# Designing a minibinder for a fascin domain

The target is a fascin domain-containing protein from Panagrolaimus.

Target sequence: MFHHQRHHQQHGHHETTYIKGNNGKFVTSQNGEKPMECSAPHTKEWEHFTIEELSNGKVALKCMGKYVSSENGDKPMTCNRDSVGDWETFEMITHPDGSFSLKGNNGKYVCSQNGDQPMTCAAPQMKEWEMFHRH

Starting binder: MGRYEEIFKEALREIRDEDGIREFMRFLMELFEEVEDEEEKEEIRRAFIVLKEALGKSPEERREILEEFISQ

Predicted starting complex, target first:
Amino acid sequence: MFHHQRHHQQHGHHETTYIKGNNGKFVTSQNGEKPMECSAPHTKEWEHFTIEELSNGKVALKCMGKYVSSENGDKPMTCNRDSVGDWETFEMITHPDGSFSLKGNNGKYVCSQNGDQPMTCAAPQMKEWEMFHRH
Amino acid sequence: MGRYEEIFKEALREIRDEDGIREFMRFLMELFEEVEDEEEKEEIRRAFIVLKEALGKSPEERREILEEFISQ
């Protein structure tokens, strides 16, 4: 009789939520048609994200059936990818107050731009604009 | 009294500006990732929330917020 270990999927492998920035507005996928923004005043389908836990302990974010991409920090973030590659993989860092940050494959952080510009994954450190809350 | 409470209060007394607040918040974020004890996590959480409230305030308001926490 053999013992074997296997990875158990944890509770929260798929978690669906609205994501609120430091400015009190919600992250919107823009239905994948425009760069993402942290500017939505209400919560509808374009703001309803699924956070999927990946096998390496990192996460991918999905909205309207498409994945969020950091765009490697080279241009504003999008939510229009059909699959998860390096640019669609984030490390979720949970902070003491229950807020979180997302670190892209490029080692930079997702930034709300305070809702004034499209979101980017280019911040070198975590400040207020890189902190988000589940709602 | 918890493990960190007096240490955090001493550090809070030394904060002079927003850069000091941000540096201590970063330290607390790193410590929170390392600590497994729930009571210690709660101590870190309380200090972090106070710093976050103080961030962006005038020097006078910031002092009032930090001193209220320290006095508890």
């Amino acid at each position: 009789m053999f013992h074997h270990q296997r990875h158990h999927q944890q509770h929260g492998h798929h978690e669906t939520t609205y994501i609120k920035g430091n400015n009190g507005k919600f992250v919107t996928s823009q239905n994948g048609e425009k760069p993402m923004e942290c500017s939505a005043p209400h919560t509808k389908e374009w703001e309803h994200f699924t956070i999927e836990e990946l096998s390496n302990g990192k996460v991918a974010l999905k909205c309207m059936g498409k994945y969020v991409s950091s765009e490697n920090g080279d241009k504003p973030m999008t939510c229009n990818r059909d699959s998860v590659g390096d640019w669609e993989t984030f490390e979720m860092i949970t902070h003491p107050d229950g807020s979180f940050s997302l670190k892209g494959n490029n080692g930079k952080y997702v930034c709300s731009q305070n809702g004034d510009q499209p979101m980017t994954c280019a911040a070198p450190q975590m400040k207020e604009w890189e902190m988000f809350h589940r709602h | 009294m918890g493990r960190y409470e007096e240490i955090f209060k001493e550090a809070l007394r030394e904060i002079r500006d927003e850069d000091g607040i941000r540096e201590f918040m970063r330290f607390l974020m790193e410590l929170f990732e390392e600590v497994e004890d729930e009571e210690e996590k709660e101590e870190i959480r309380r200090a972090f929330i106070v710093l976050k409230e103080a961030l962006g305030k005038s020097p006078e308001e910031r002092r009032e917020i930090l001193e209220e926490f320290i006095s508890q």

None of these binders was made or assayed; all structures and outcomes are computed predictions.

## 1. E33D+R45M

On binder helix 2, E33 grazes target I93. On helix 3, R45 lies against target P96 and hydrogen-bonds to its backbone. What do a shorter acid and a methionine do there?

Prediction: The mutant is a far poorer predicted binder, so the starting design remains the parent. It cannot be placed reliably on the target, and neither edit can be singled out.

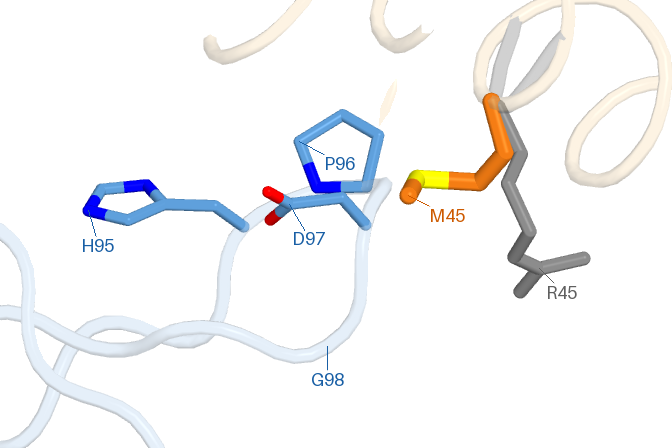
R45M overlaid on the parent's pose near target H95, P96, D97 and G98, with the old side chain gray, the new one orange and target residues blue. These views use one predicted model apiece and draw its polar contacts as dashes; the discussion ignores those that don't recur across predictions.

## 2. L28A+L55M

Binder L28, on helix 2, just reaches target P96, while loop residue L55 rests against target E128. How much do these leucines matter?

Prediction: Predicted affinity hardly moves, and the parent stays. Both new residues keep the old contacts, while gains and losses elsewhere may cancel.

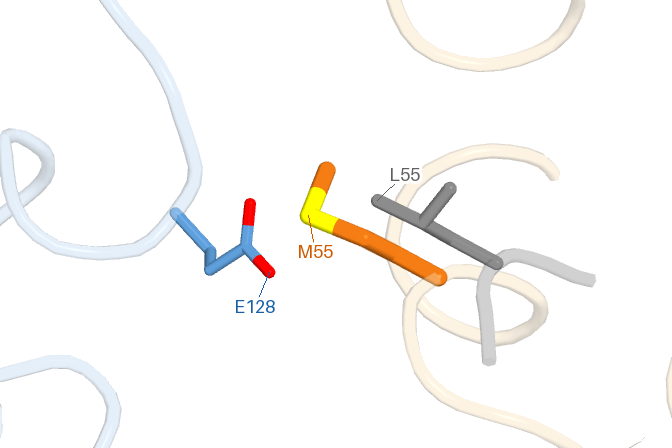
L55M beside target E128.

## 3. R26Y

R26, on binder helix 2, hydrogen-bonds to target Q125. What happens when an aromatic ring takes its place?

Prediction: Predicted affinity is much higher, and this mutant becomes the parent. Y26 gives up the hydrogen bond and lies against target K127 and E128, while binder L55 leaves E128. In this pose, the ring probably suits the carbon stretches of those side chains, and removing a positive charge near K127 may also contribute.

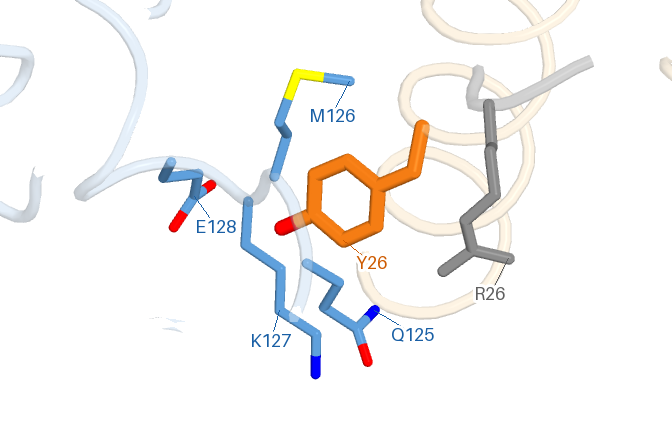
R26Y with target Q125, M126, K127 and E128.

## 4. F32Y

Binder F32, on helix 2, covers target T94, H95 and P96. Does adding a hydroxyl make a difference?

Prediction: The predicted effect is neutral, and F32 stays. Y32 no longer touches T94 but still covers H95 and P96, suggesting that the ring is what counts.

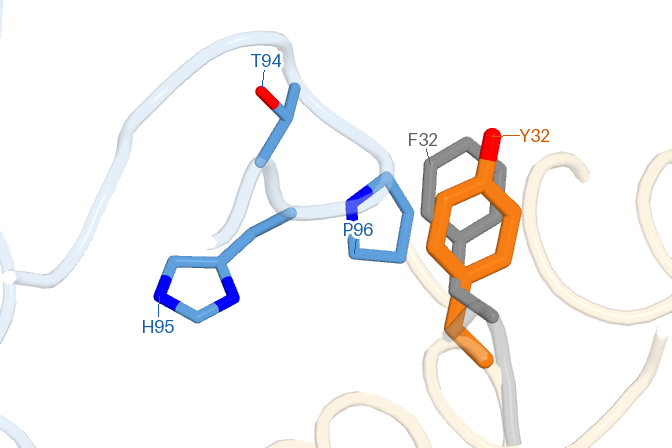
F32Y beside target T94, H95 and P96.

## 5. F32V

What if a small, branched valine replaces the binder ring that covers target T94, H95 and P96?

Prediction: This edit is expected to hurt badly and is dropped. V32 reaches only P96. The binder also moves, losing the salt bridge from its R22 to target E128 and the contacts of its Y26 with K127 and E128. Valine seems too small to keep the helix seated.

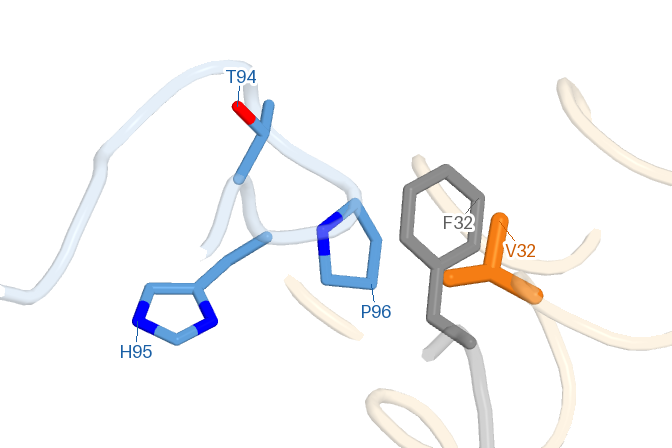
F32V beside target T94, H95 and P96.

## 6. R45K+I49V

On binder helix 3, R45 touches target P96 and I49 touches target D97. How do two conservative edits fare?

Prediction: The mutant is about as good a predicted binder as the parent, which is retained. K45 still meets P96, while V49 loses regular contact, so the touch from position 49 looks dispensable.

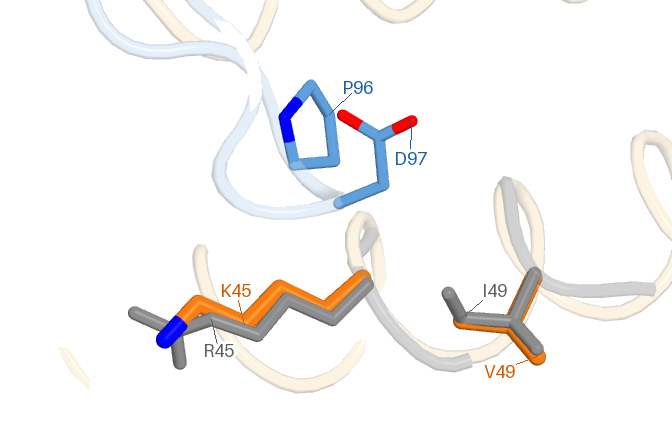
R45K+I49V with target P96 and D97.

## 7. F32H+E33R

Binder F32 spans target T94 to P96, and binder E33 touches target I93 close to another acid, target E91. What follows from a polar ring and a reversed charge?

Prediction: The predicted effect is negative, and the parent stands. H32 touches only P96, R33 skims I93, and binder Y26 loses target E128. Reduced ring contact may outweigh any relief of charge repulsion, though the edits are not separated here.

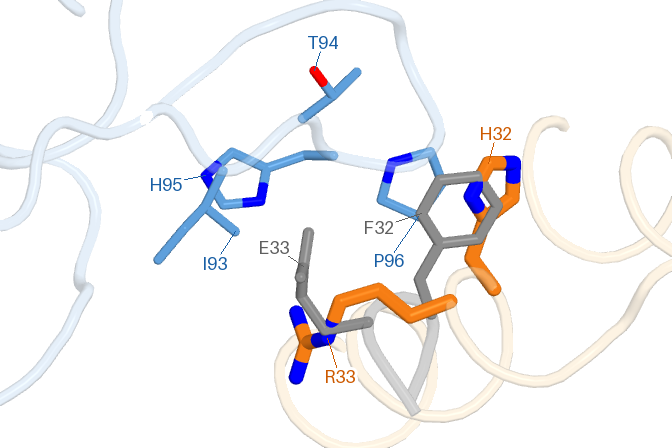
F32H+E33R with target I93, T94, H95 and P96.

## 8. E33K+F48V

Binder E33 sits by target E91 and I93, while F48, on helix 3, lies over target P96 and D97. What comes of pairing a charge reversal with a smaller hydrophobic residue?

Prediction: Predicted affinity is far lower, and neither edit is kept. No dependable bound structure emerges. Losing the ring over P96 is a plausible cause, but the lysine could share the blame.

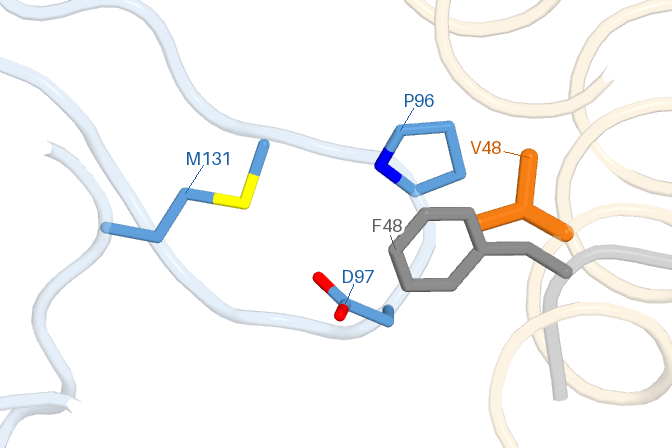
F48V near target P96, D97 and M131.

## 9. R22M+K52Y

Binder R22, on helix 2, forms a salt bridge with target E128, and K52, on helix 3, forms one with target D97. How do uncharged replacements compare?

Prediction: This mutant is expected to be a weaker binder and is set aside. In an altered pose, M22 touches target K127, while Y52 hydrogen-bonds to target N22 and lies against it, E128 and M131. These contacts apparently do not repay the combined loss of the salt bridges and the old seating.

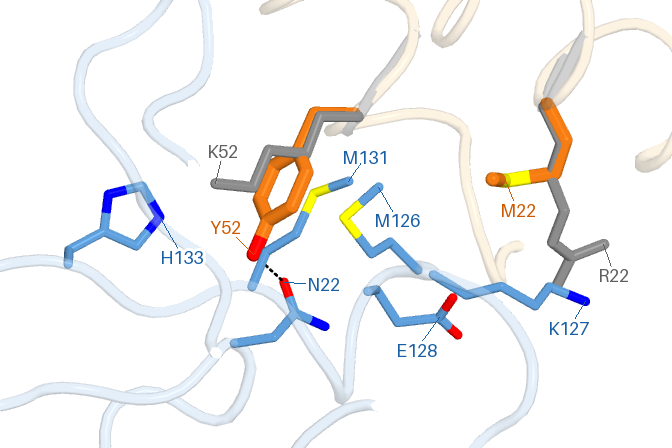
R22M+K52Y, with the parent overlaid on the new pose, near target N22, K127, E128 and M131.

## 10. F32H+K52R

Binder F32 covers target T94 to P96, and binder K52 pairs with target D97. What does histidine do alongside an edit that preserves charge?

Prediction: The predicted effect is strongly negative, so the parent is unchanged. R52 keeps the salt bridge, whereas H32 retains only P96. That points toward the smaller, more polar ring, without excluding a cost from arginine.

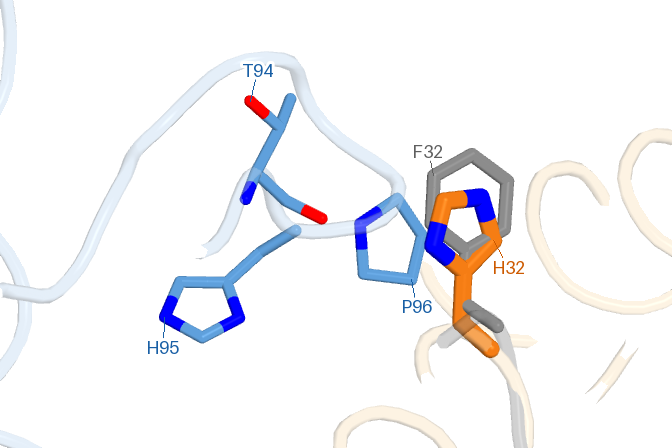
F32H beside target T94, H95 and P96.

## 11. F32M+I49D

With binder F32 against target T94 to P96 and binder I49 against target D97, what would a flexible side chain and an acid bring?

Prediction: The pair is expected to hurt greatly and is discarded. The pose is too uncertain to read contacts from. Both the missing ring and repulsion from D97 could contribute.

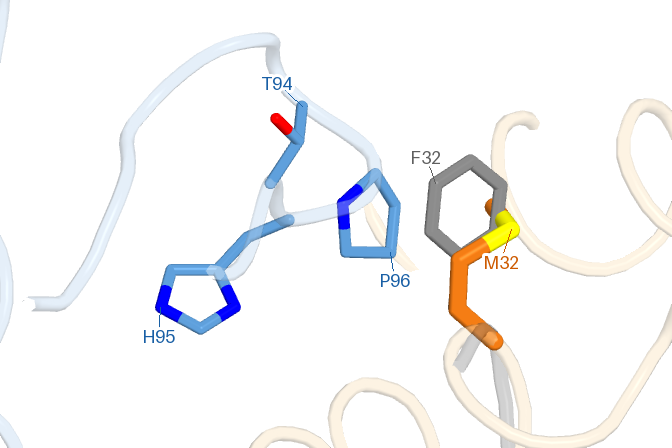
F32M overlaid on the parent's pose near target T94, H95 and P96.

## 12. K52I

Binder K52 makes a salt bridge with target D97. What if it alone becomes hydrophobic?

Prediction: Predicted affinity is essentially unchanged, and K52 stays. I52 rests against D97, so this charge pair seems replaceable by simple packing. Salt bridges often add little when water competes for the charges.

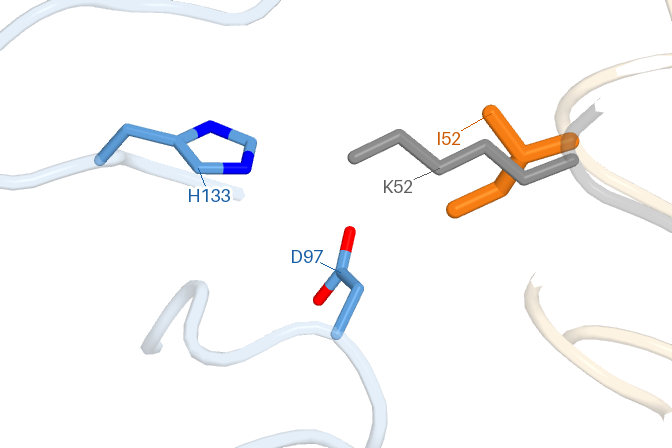
K52I near target D97 and H133.

## 13. R22G+E30K

On binder helix 2, R22 pairs with target E128 and E30 brushes target M126. What results from removing one side chain and reversing the other's charge?

Prediction: The mutant is a much poorer predicted binder and goes no further. Neither new residue holds a contact, and binder Y26 loses target K127 and E128. Glycine offers no side chain and may loosen the helix, although its share of the effect is unknown.

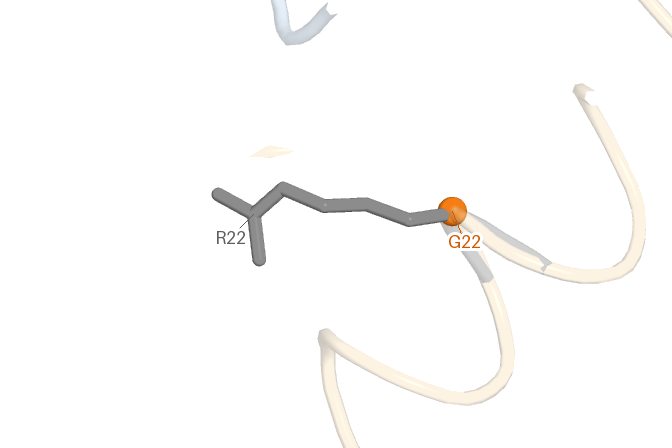
R22G, with the parent overlaid on the new pose and no target residue near enough to draw.

## 14. R22Y+M29T

Binder R22 bridges to target E128, while M29, further along helix 2, touches target H95, M126 and M131. How do tyrosine and threonine fare in their places?

Prediction: This is a far better predicted binder and becomes the parent, carrying R26Y with it. Y22 lies along target K127 and hydrogen-bonds to the E128 backbone, while T29 touches and hydrogen-bonds to H95. The binder resettles, bringing its M25 against target M131 and its Y26 against target M126, with a hydrogen bond to that backbone. Packing combined with hydrogen bonds probably improves the fit, but the credit belongs to the pair.

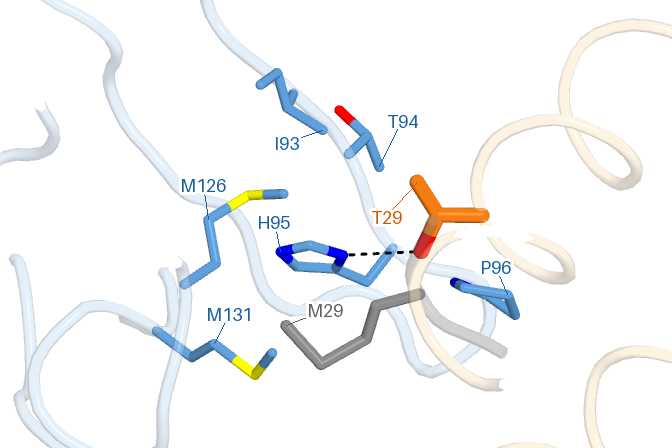
M29T among target residues including H95, M126 and M131.

## 15. R45S

In this parent, binder R45 touches target P96 and hydrogen-bonds to its backbone. Does side-chain length matter here?

Prediction: The edit is expected neither to help nor to hurt, and R45 remains. Serine makes both kinds of contact, suggesting that length and charge are not essential here.

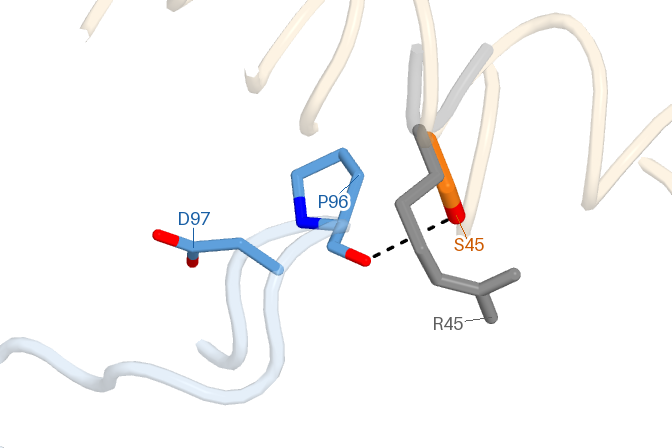
R45S beside target P96 and D97.

## 16. Y26R

Binder Y26 now rests on target M126 and hydrogen-bonds to its backbone. What happens if the original arginine returns?

Prediction: Predicted affinity stays about level, and Y26 is kept. R26 reproduces both contacts, and also touches and hydrogen-bonds to target Q125. Tyrosine's earlier advantage therefore seems to depend on the pose and the neighboring residues.

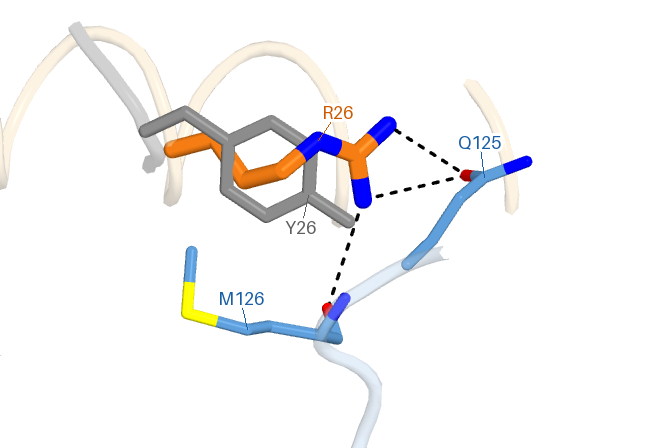
Y26R with target Q125 and M126.

## 17. L55F

Binder loop residue L55 again lies against target E128 in this parent. What does a bulkier side chain do?

Prediction: Predicted affinity is lower, so leucine stays. F55 still meets E128, and binder F48 gains target M131. However, binder Y26 loses its hydrogen bond to target M126, and binder R45 its packing against target P96. The ring may nudge the rest of the interface out of position.

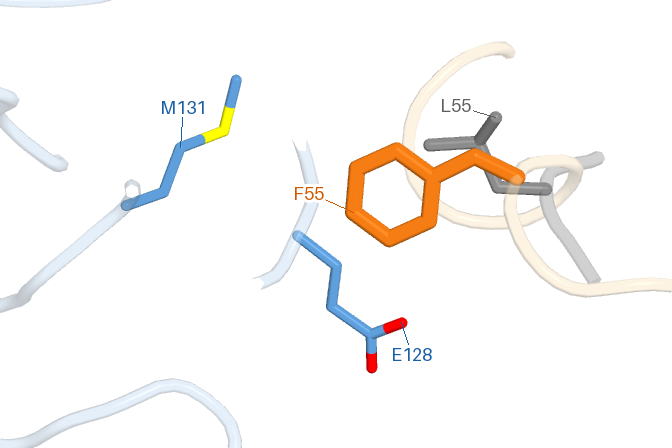
L55F near target E128 and M131.

## 18. E33N+E64R

Neither binder E33, on helix 2, nor E64, on helix 4, holds a lasting target contact in this parent. Does replacing these acids matter?

Prediction: The mutant is expected to be a stronger binder, and both edits are kept. N33 hydrogen-bonds to the backbone of target T94, while R64 makes no consistent contact. The neutral amide, which can donate a hydrogen bond, is a plausible explanation, but an effect of R64 on charge or helix stability cannot be excluded.

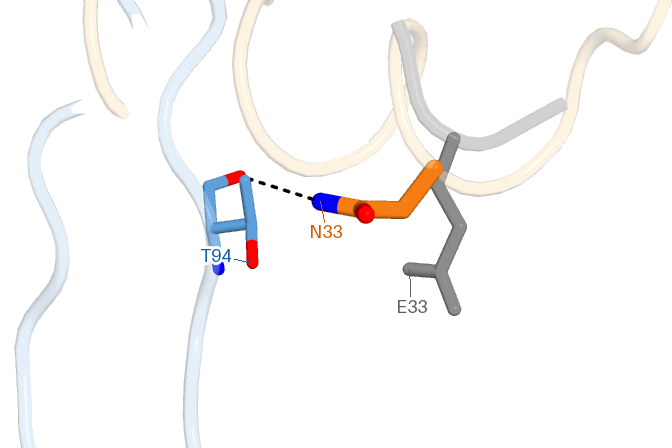
E33N beside target T94.

## What this target wants from a binder

The best design overall carries R22Y+R26Y+M29T+E33N+E64R and is a far better predicted binder than the start.

Final sequence: MGRYEEIFKEALREIRDEDGIYEFMYFLTELFNEVEDEEEKEEIRRAFIVLKEALGKSPEERRRILEEFISQ

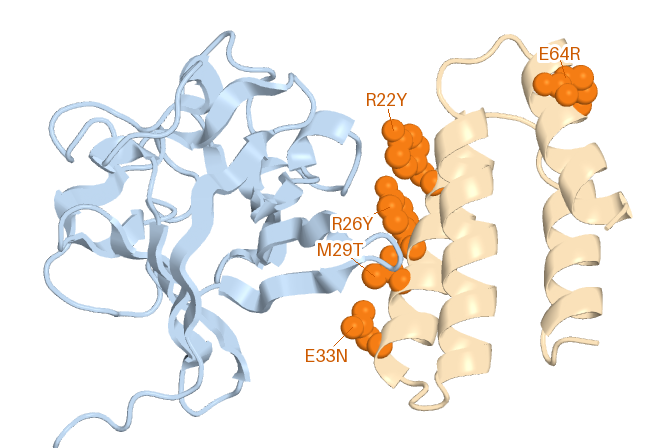
The final complex, with the target pale blue, the binder pale orange and side chains that differ from the start as orange spheres.

The predictions favor two helices covering two target stretches, T94 to D97 and M126 to M131. Around target P96, they favor large aromatic rings. Binder position 32 accepts phenylalanine or tyrosine, whereas valine is expected to hurt badly, and the paired edits containing histidine or methionine also fare poorly. Binder F48 covers target H95, P96 and D97 and seems worth keeping, although its only replacement comes with another edit. Binder I44 and R45 add to the packing around P96.

Along binder helix 2, the favored combination is Y22 against target K127 with a small hydrogen-bonding T29 at target H95. In that setting, binder position 26 can be tyrosine or arginine, either of which bonds to the backbone of target M126. Binder N33, favored together with R64, offers an amide to the backbone of target T94. Binder M25 lies against target M131, and binder D19 forms a salt bridge with K127.

Positive charge on helix 3 appears less important, since serine at 45 and isoleucine at 52 each leave predicted affinity about the same. Besides losing the rings around P96, the predictions disfavor phenylalanine at binder position 55 and the combinations E33D+R45M, R22M+K52Y and R22G+E30K.